Researcher: What surface does this minibinder cover on its target, a TnsA endonuclease C-terminal domain-containing protein from Gammaproteobacteria?

The target sequence is: MKYWEEKEIPWAIITEKDFSKTVFLNIQWLYPAQSEELDQSALQNYFNLFVHAFAKNPDELITEVAQGLNVSYDLEPGEALYWLRNLLARHYFLFDLRLHYRKVTASMLTLNGHDEDAGEVKHVSG

The 64-residue starting binder is: HEEPMFILILRPERDKETGRPVLRVSYRIRDDVSPKQRGEIEFLIDYTTQQFRVKLEDEARRLQ

Structure prediction before any mutation:
């Protein structure tokens, strides 16, 4: 991919044919969460919890990190995974959608400054 | 169908005033996709655009 040269910059042209079945399975899991009405304070608190937990457990699956938080904080069944799904759907964490979300480790996530200036990334997991 | 369900065009550029990397995004979704498919496609486009934007910003920072 050409990088910031002020010349004939090639366009990236992308269609649905460039995406595997796994990508669409991930989207089907994430997209419904995007329309949820959420408490922003709770969302931010869980974001901070997950950032910390991912940094401490870079080689663990993100779903297993969520289960660990669920146990550690005695949360309702599935509660930590619910918030992880919502954080992913709102782009707080990004991952390669070609890898099914159940196979993603914490170190594979990119931290995204969704609620901040898009030009600055505050944290990097792992 | 010979026509793709959607076309996404990503064009990296620089803001002439700030010199910061910016990404020009254009897309078109075929008119006959269902509302559910349209929502899923728009989510995918937004996700892909954000991933690309993060990588451009990260690479630009590394070159400074």
């Amino acid at each position: 991919m050409k990088y910031w040269e002020e010349k004939e910059i090639p366009w990236a042209i992308i269609t649905e044919k460039d995406f595997s079945k796994t990508v669409f399975l991930n989207i089907q899991w994430l997209y419904p969460a995007q329309s949820e009405e959420l408490d922003q304070s709770a969302l931010q608190n869980y974001f901070n919890l997950f950032v910390h937990a991912f940094a401490k457990n870079p080689d663990e699956l993100i779903t297993e990190v969520a289960q660990g938080l669920n146990v550690s904080y005695d949360l309702e069944p599935g509660e930590a995974l619910y918030w992880l799904r919502n954080l992913l759907a709102r782009h707080y964490f990004l991952f390669d959608l070609r890898l099914h979300y159940r196979k993603v480790t914490a170190s594979m996530l990119t931290l995204n400054g969704h609620d901040e200036d898009a030009g600055e990334v505050k944290h990097v997991s792992g | 169908h010979e026509e793709p369900m959607f076309i996404l065009i990503l064009r990296p550029e620089r803001d002439k005033e700030t010199g910061r990397p910016v990404l020009r995004v254009s897309y078109r979704i075929r008119d006959d996709v269902s509302p559910k498919q349209r929502g899923e496609i728009e989510f995918l486009i937004d996700y892909t655009t954000q991933q690309f934007r993060v990588k451009l910003e990260d690479e630009a920072r590394r070159l400074q």

Modeller: It covers the edge of a strand and a neighbouring, largely hydrophobic patch. The binder's first strand pairs with that edge, and its helix lies across the patch. All structures and effects on binding here are predicted by a model, not measured in a laboratory. Each variant is compared with its parent, the best design up to that point.

Researcher: What happens with binder Pro4 to Ala together with Leu8 to Arg?

Modeller: Predicted affinity falls sharply, so the parent stays. In the parent, loop residue Pro4 rests on target Thr15, while Leu8 in the first strand lies against target Ile14 and hydrogen-bonds to it, backbone to backbone. The variant cannot be placed reliably. A charge beside that hydrophobic residue may be responsible, but so may the loss of proline's rigidity.

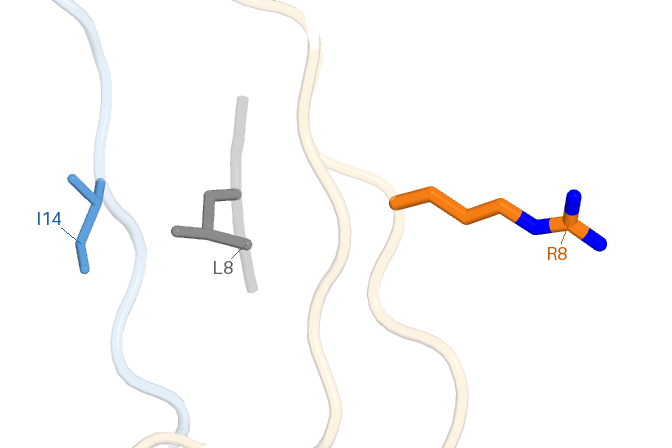
Leu8 to Arg, overlaid on the parent's pose near target Ile14, with the old side chain gray, the new one orange and the target blue. Throughout, dashed lines are the polar contacts of just the one model drawn; the text goes by what most predictions agree on, which may be fewer bonds.

Researcher: And Lys36 to Arg, in the helix?

Modeller: It ranks about the same and is not kept. Lysine grazes target Tyr31 and arginine lies more fully against it, but the extra contact apparently adds little.

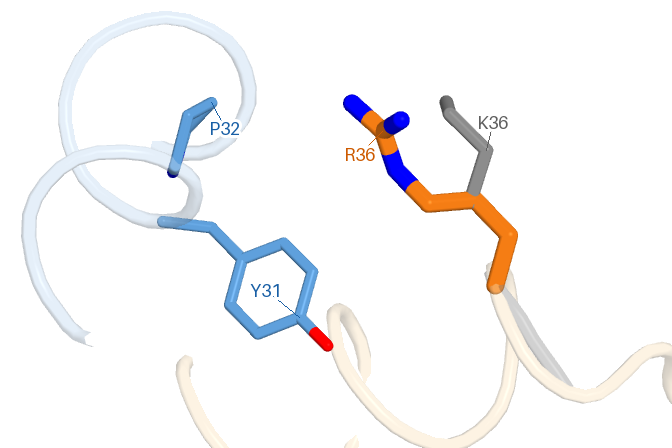
Lys36 to Arg, with target Tyr31 and Pro32.

Researcher: What about combining Ile9 to Val, Leu56 to Phe and Glu57 to Asn?

Modeller: That variant underperforms badly in silico and is discarded. Ile9, in the first strand, sits against target Trp11 in the parent, whereas the two helix positions have no stable contact. The variant has no dependable docking geometry, so contacts cannot show which replacement does the damage.

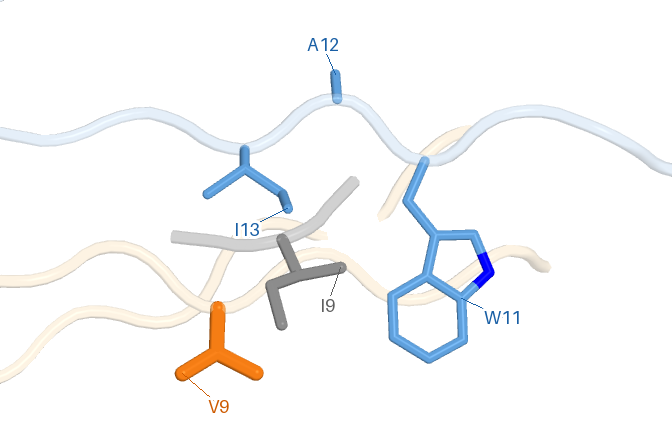
Ile9 to Val, overlaid on the parent's pose, with target Trp11, Ala12 and Ile13.

Researcher: How does Glu2 to Asn fare, in the opening loop?

Modeller: Predicted affinity holds level, and the parent stays. Glutamate only brushes target Lys17, and asparagine finds no lasting partner, suggesting that those opposite charges contribute little.

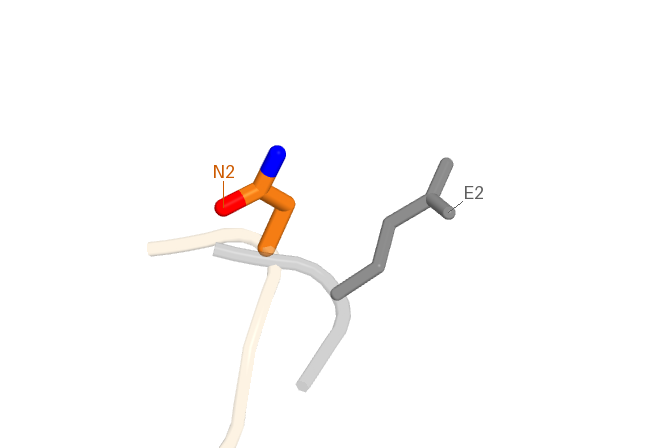
Glu2 to Asn, with no target residue close enough to draw.

Researcher: Val22 to Thr, in the second strand?

Modeller: The ranking hardly moves, so valine remains. Threonine adds a hydroxyl to a similar shape, but neither residue steadily touches the target in this pose.

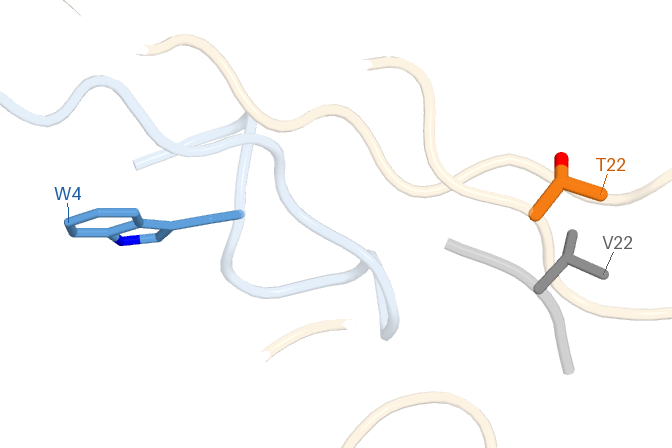
Val22 to Thr, with target Trp4.

Researcher: What does Leu63 to Phe do?

Modeller: It performs much like the parent in silico and is left behind. In this terminal loop, neither leucine nor the larger ring engages the target consistently.

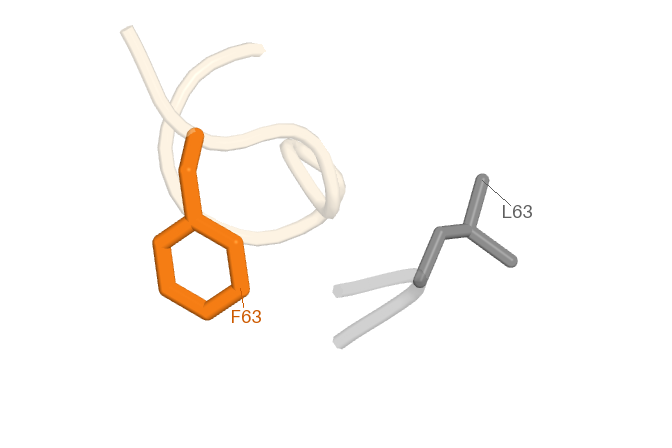
Leu63 to Phe, with the parent overlaid on the new pose and no target residue close enough to draw.

Researcher: And Glu57 to Asp?

Modeller: Predicted affinity is essentially unchanged, and glutamate stays. This helix side chain becomes shorter, keeps its negative charge and still lacks a regular partner.

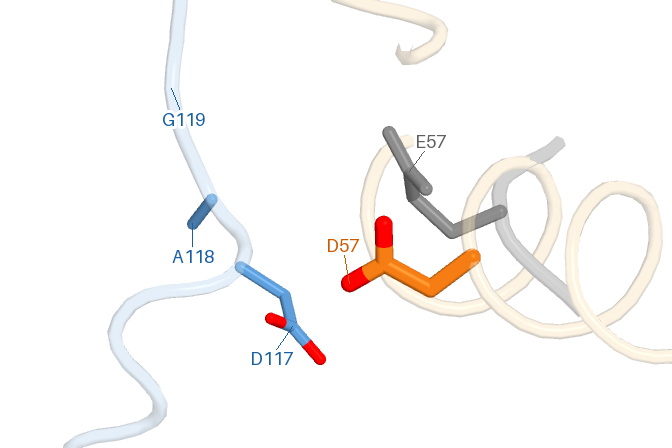
Glu57 to Asp, with target Asp117, Ala118 and Gly119.

Researcher: What about Arg11 to Gln, Arg14 to Ala and Glu57 to Met together?

Modeller: They rank about level with the parent, and none is kept. In the first strand, glutamine leans on target Trp11 as arginine does, while positions 14 and 57 remain disengaged. The pose shifts and binder Leu10 loses contact with target Ile14, at no evident net cost.

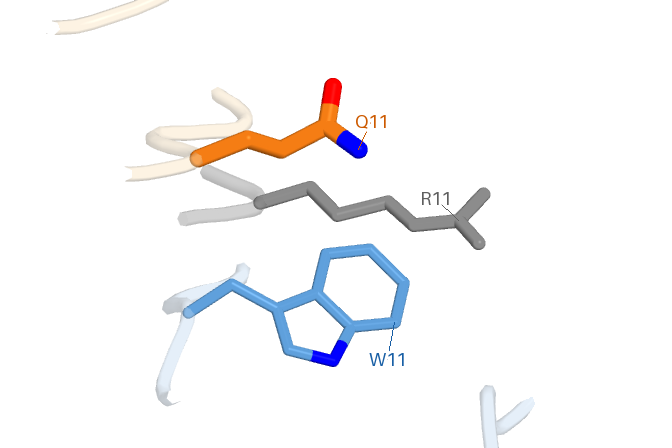
Arg11 to Gln, with target Trp11.

Researcher: And Glu57 to Arg?

Modeller: Predicted affinity rises, making this the new parent. Where glutamate has no steady contact, arginine reaches target Ala118. The pose shifts, binder Arg61 forms a salt bridge with target Asp115, and binder Tyr47 hydrogen-bonds to the backbone of target Phe93. A positive charge plausibly suits this acidic stretch of the target, which would fit the lack of gain in variants carrying aspartate, methionine or asparagine here.

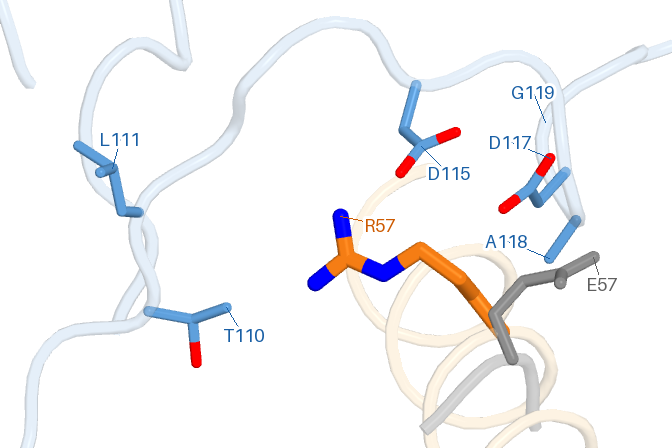
Glu57 to Arg, with target residues including Asp115, Asp117 and Ala118.

Researcher: How about Phe43 to Leu, earlier in the helix?

Modeller: The modelled interface improves, and leucine is carried forward. It keeps the ring's contacts with target Ile27, Leu30, Tyr31 and Gln34, but not Ala89. Binder Tyr47 gains contact with target Phe95, while binder Leu10 parts from target Ile14. The smaller hydrophobic side chain may let the helix settle more comfortably.

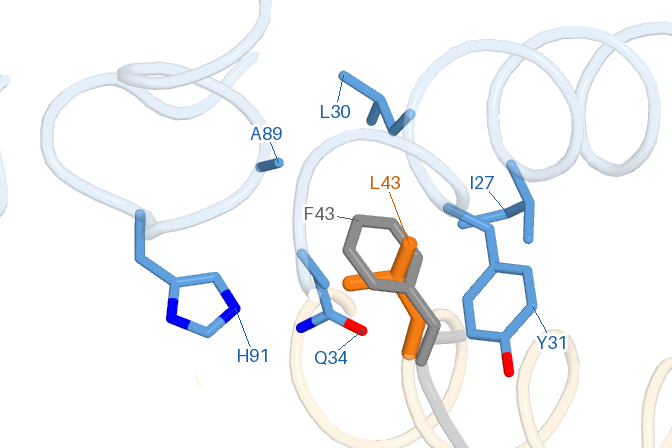
Phe43 to Leu, with target Ile27, Leu30, Tyr31, Gln34, Ala89 and His91.

Researcher: Phe52 to Arg, also in the helix?

Modeller: It ranks far worse and is dropped. Phenylalanine skims target Pro10, whereas arginine skims target Ile14 in a shifted pose. Binder Phe6 loses its hydrogen bond to target Glu16, binder Tyr47 loses its bond to target Phe93, and binder Gln50 leaves target Leu94. The cost seems to lie in that wider rearrangement.

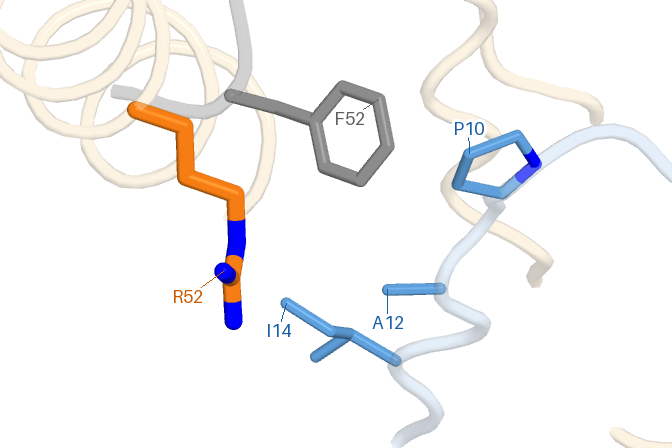
Phe52 to Arg, with target Pro10, Ala12 and Ile14.

Researcher: And its neighbour, Arg53 to Phe?

Modeller: Predicted affinity stays about where it is, so the parent stands. A hydrogen bond to target Asn112 gives way to a ring lying along target Gly119, Glu120 and Val121. Binder Arg20 also engages target Asp117, and binder Leu10 regains target Ile14. The gains may simply offset the lost bond.

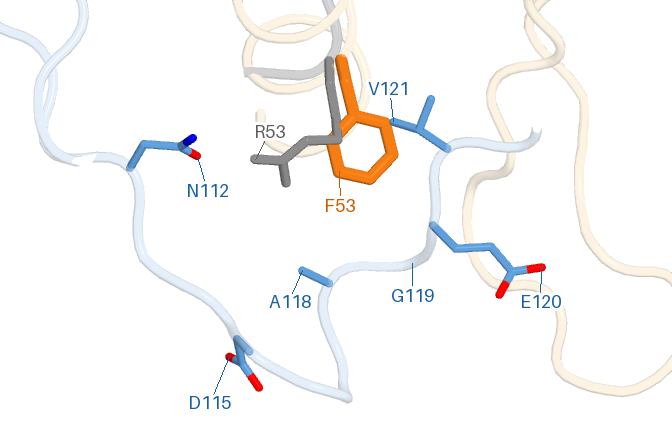
Arg53 to Phe, with target residues including Asn112, Gly119, Glu120 and Val121.

Researcher: What follows from Ile9 to Thr?

Modeller: The variant roughly ties in silico and is not adopted. Isoleucine's contact with target Trp11 becomes a light touch along target Trp11, Ala12 and Ile13. Binder Gln51 leaves target Leu94, and binder Arg24 nears the like-charged target Lys122. These changes look unfavourable, so they do not explain the tie.

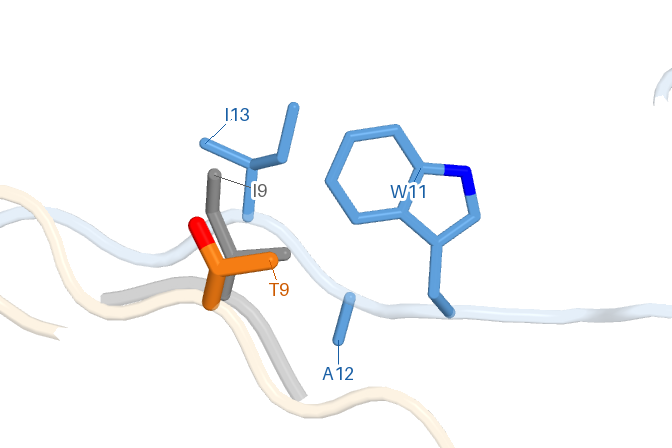
Ile9 to Thr, with target Trp11, Ala12 and Ile13.

Researcher: Gly39 to Val, in the helix?

Modeller: The modelled interface deteriorates severely, and glycine stays. Glycine scarcely meets target Tyr31, while in the variant both valine and binder Lys36 press against it. More contact is no help here. A beta-branched side chain may crowd the tyrosine or sit poorly in the helix.

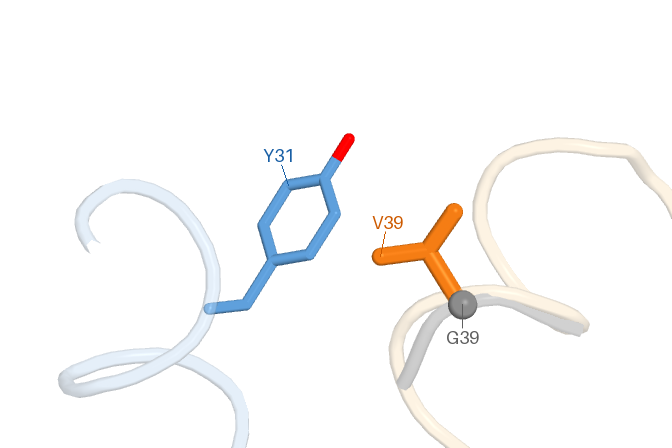
Gly39 to Val, with target Tyr31.

Researcher: What about Arg11 to Val, Phe52 to Arg and Arg53 to Phe at once?

Modeller: This variant outperforms the parent in silico, and all three are carried forward. Val11 has only a glancing contact with target Trp11, less than arginine's, and Arg52 skims target Pro10 as phenylalanine does. Phe53 again trades the bond to target Asn112 for target Gly119, Glu120 and Val121, while binder Arg20 and Pro21 close onto that glycine. On the same parent, Arg52 alone ranks far worse and Phe53 alone ties, so context appears to matter. Val11 has no separate variant, and no single replacement can take the credit.

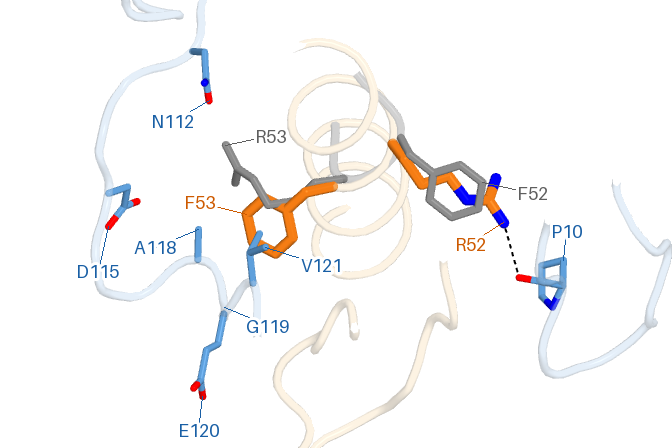
Arg53 to Phe and Phe52 to Arg, with target residues including Pro10, Asn112, Gly119, Glu120 and Val121.

Researcher: And Arg24 to Ile with Tyr47 to Thr?

Modeller: The pair ranks better and becomes the parent. In the second strand, Arg24 sits near the positive target Lys122, whereas isoleucine rests on target Val124. In the helix, Tyr47 spans target Leu30, His91, Leu94, Phe95 and Leu97 and bonds to the backbone of target Phe93. Threonine keeps only His91 and Leu97, adding a hydrogen bond to the histidine, while binder Val54 picks up target Leu94. Relief of charge repulsion, a closer helix fit, or both could account for the gain.

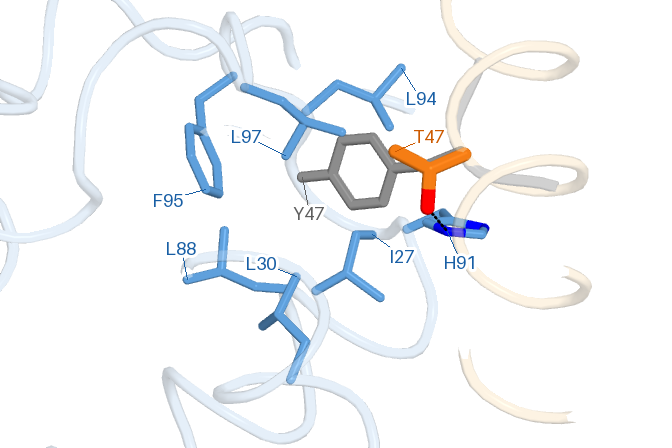
Tyr47 to Thr, with target residues including Leu30, His91, Leu94, Phe95 and Leu97.

Researcher: How do Ile7 to Thr, Glu40 to Leu and Thr49 to Ala fare together?

Modeller: Predicted affinity barely changes, and the parent stays. In the first strand, Thr7 settles on target Ile13, which isoleucine only brushes. In the helix, Leu40 adds target Gln28 to glutamate's contacts with target Ile27 and Tyr31, but Ala49 nearly loses threonine's hold on target Val121. Binder Pro12 also leaves target Pro10 and Trp11, and binder Pro21 leaves target Ala118. Gains and losses may cancel.

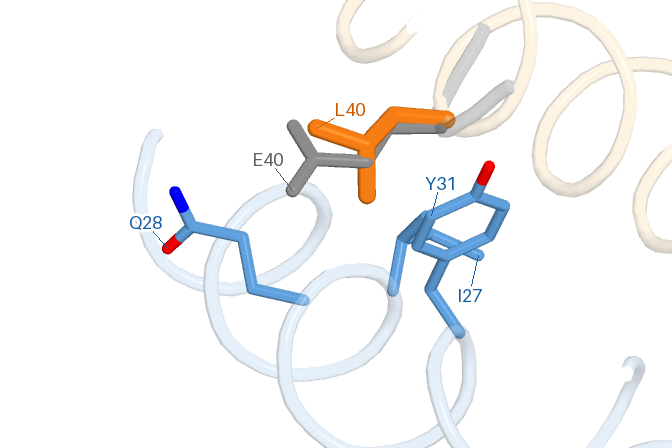
Glu40 to Leu, with target Ile27, Gln28 and Tyr31.

Researcher: Which design is best overall?

Modeller: The current parent, which carries Arg11 to Val, Arg24 to Ile, Phe43 to Leu, Tyr47 to Thr, Phe52 to Arg, Arg53 to Phe and Glu57 to Arg. It ranks far better than the start, and its interface is predicted with confidence.

Its sequence is: HEEPMFILILVPERDKETGRPVLIVSYRIRDDVSPKQRGEIELLIDTTTQQRFVKLRDEARRLQ

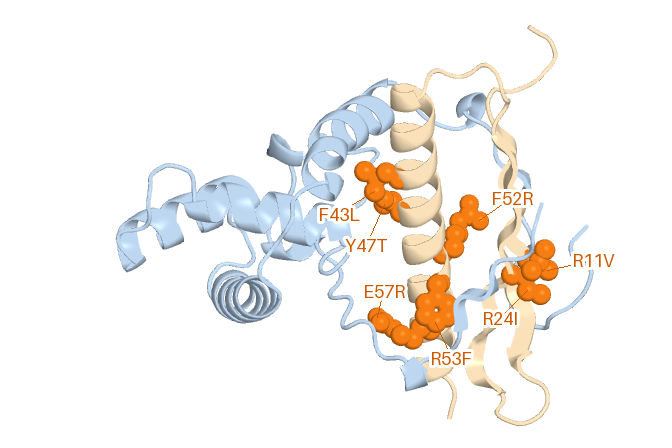
The whole final complex, with the target pale blue, the binder pale orange and side chains that differ from the start as orange spheres.

Researcher: So what does this target want from a binder?

Modeller: The predictions favour backbone pairing along two target strands, supported by hydrophobic side chains. Binder Leu8 and Leu10 pair with target Ile14 and Ala12, while binder Pro21, Leu23 and Val25 pair along target Glu120 to Val124. Binder Phe6 adds a ring against target Phe19.

On the binder's helix, they favour leucines at 43 and 44 over the patch around target Ile27, and arginines at 57 and 61 facing the acidic stretch around target Asp115. An aromatic ring at binder position 53, a small hydrogen-bonding residue at 47 and a hydrophobic one at strand position 24 also belong to the favoured design, though their benefit appears only in combinations.

The predictions argue against valine in place of binder Gly39, against Arg52 on its own and, less certainly, against a charge at binder position 8. Extra contact alone, as with Arg36 in the binder, is no assurance of higher predicted affinity.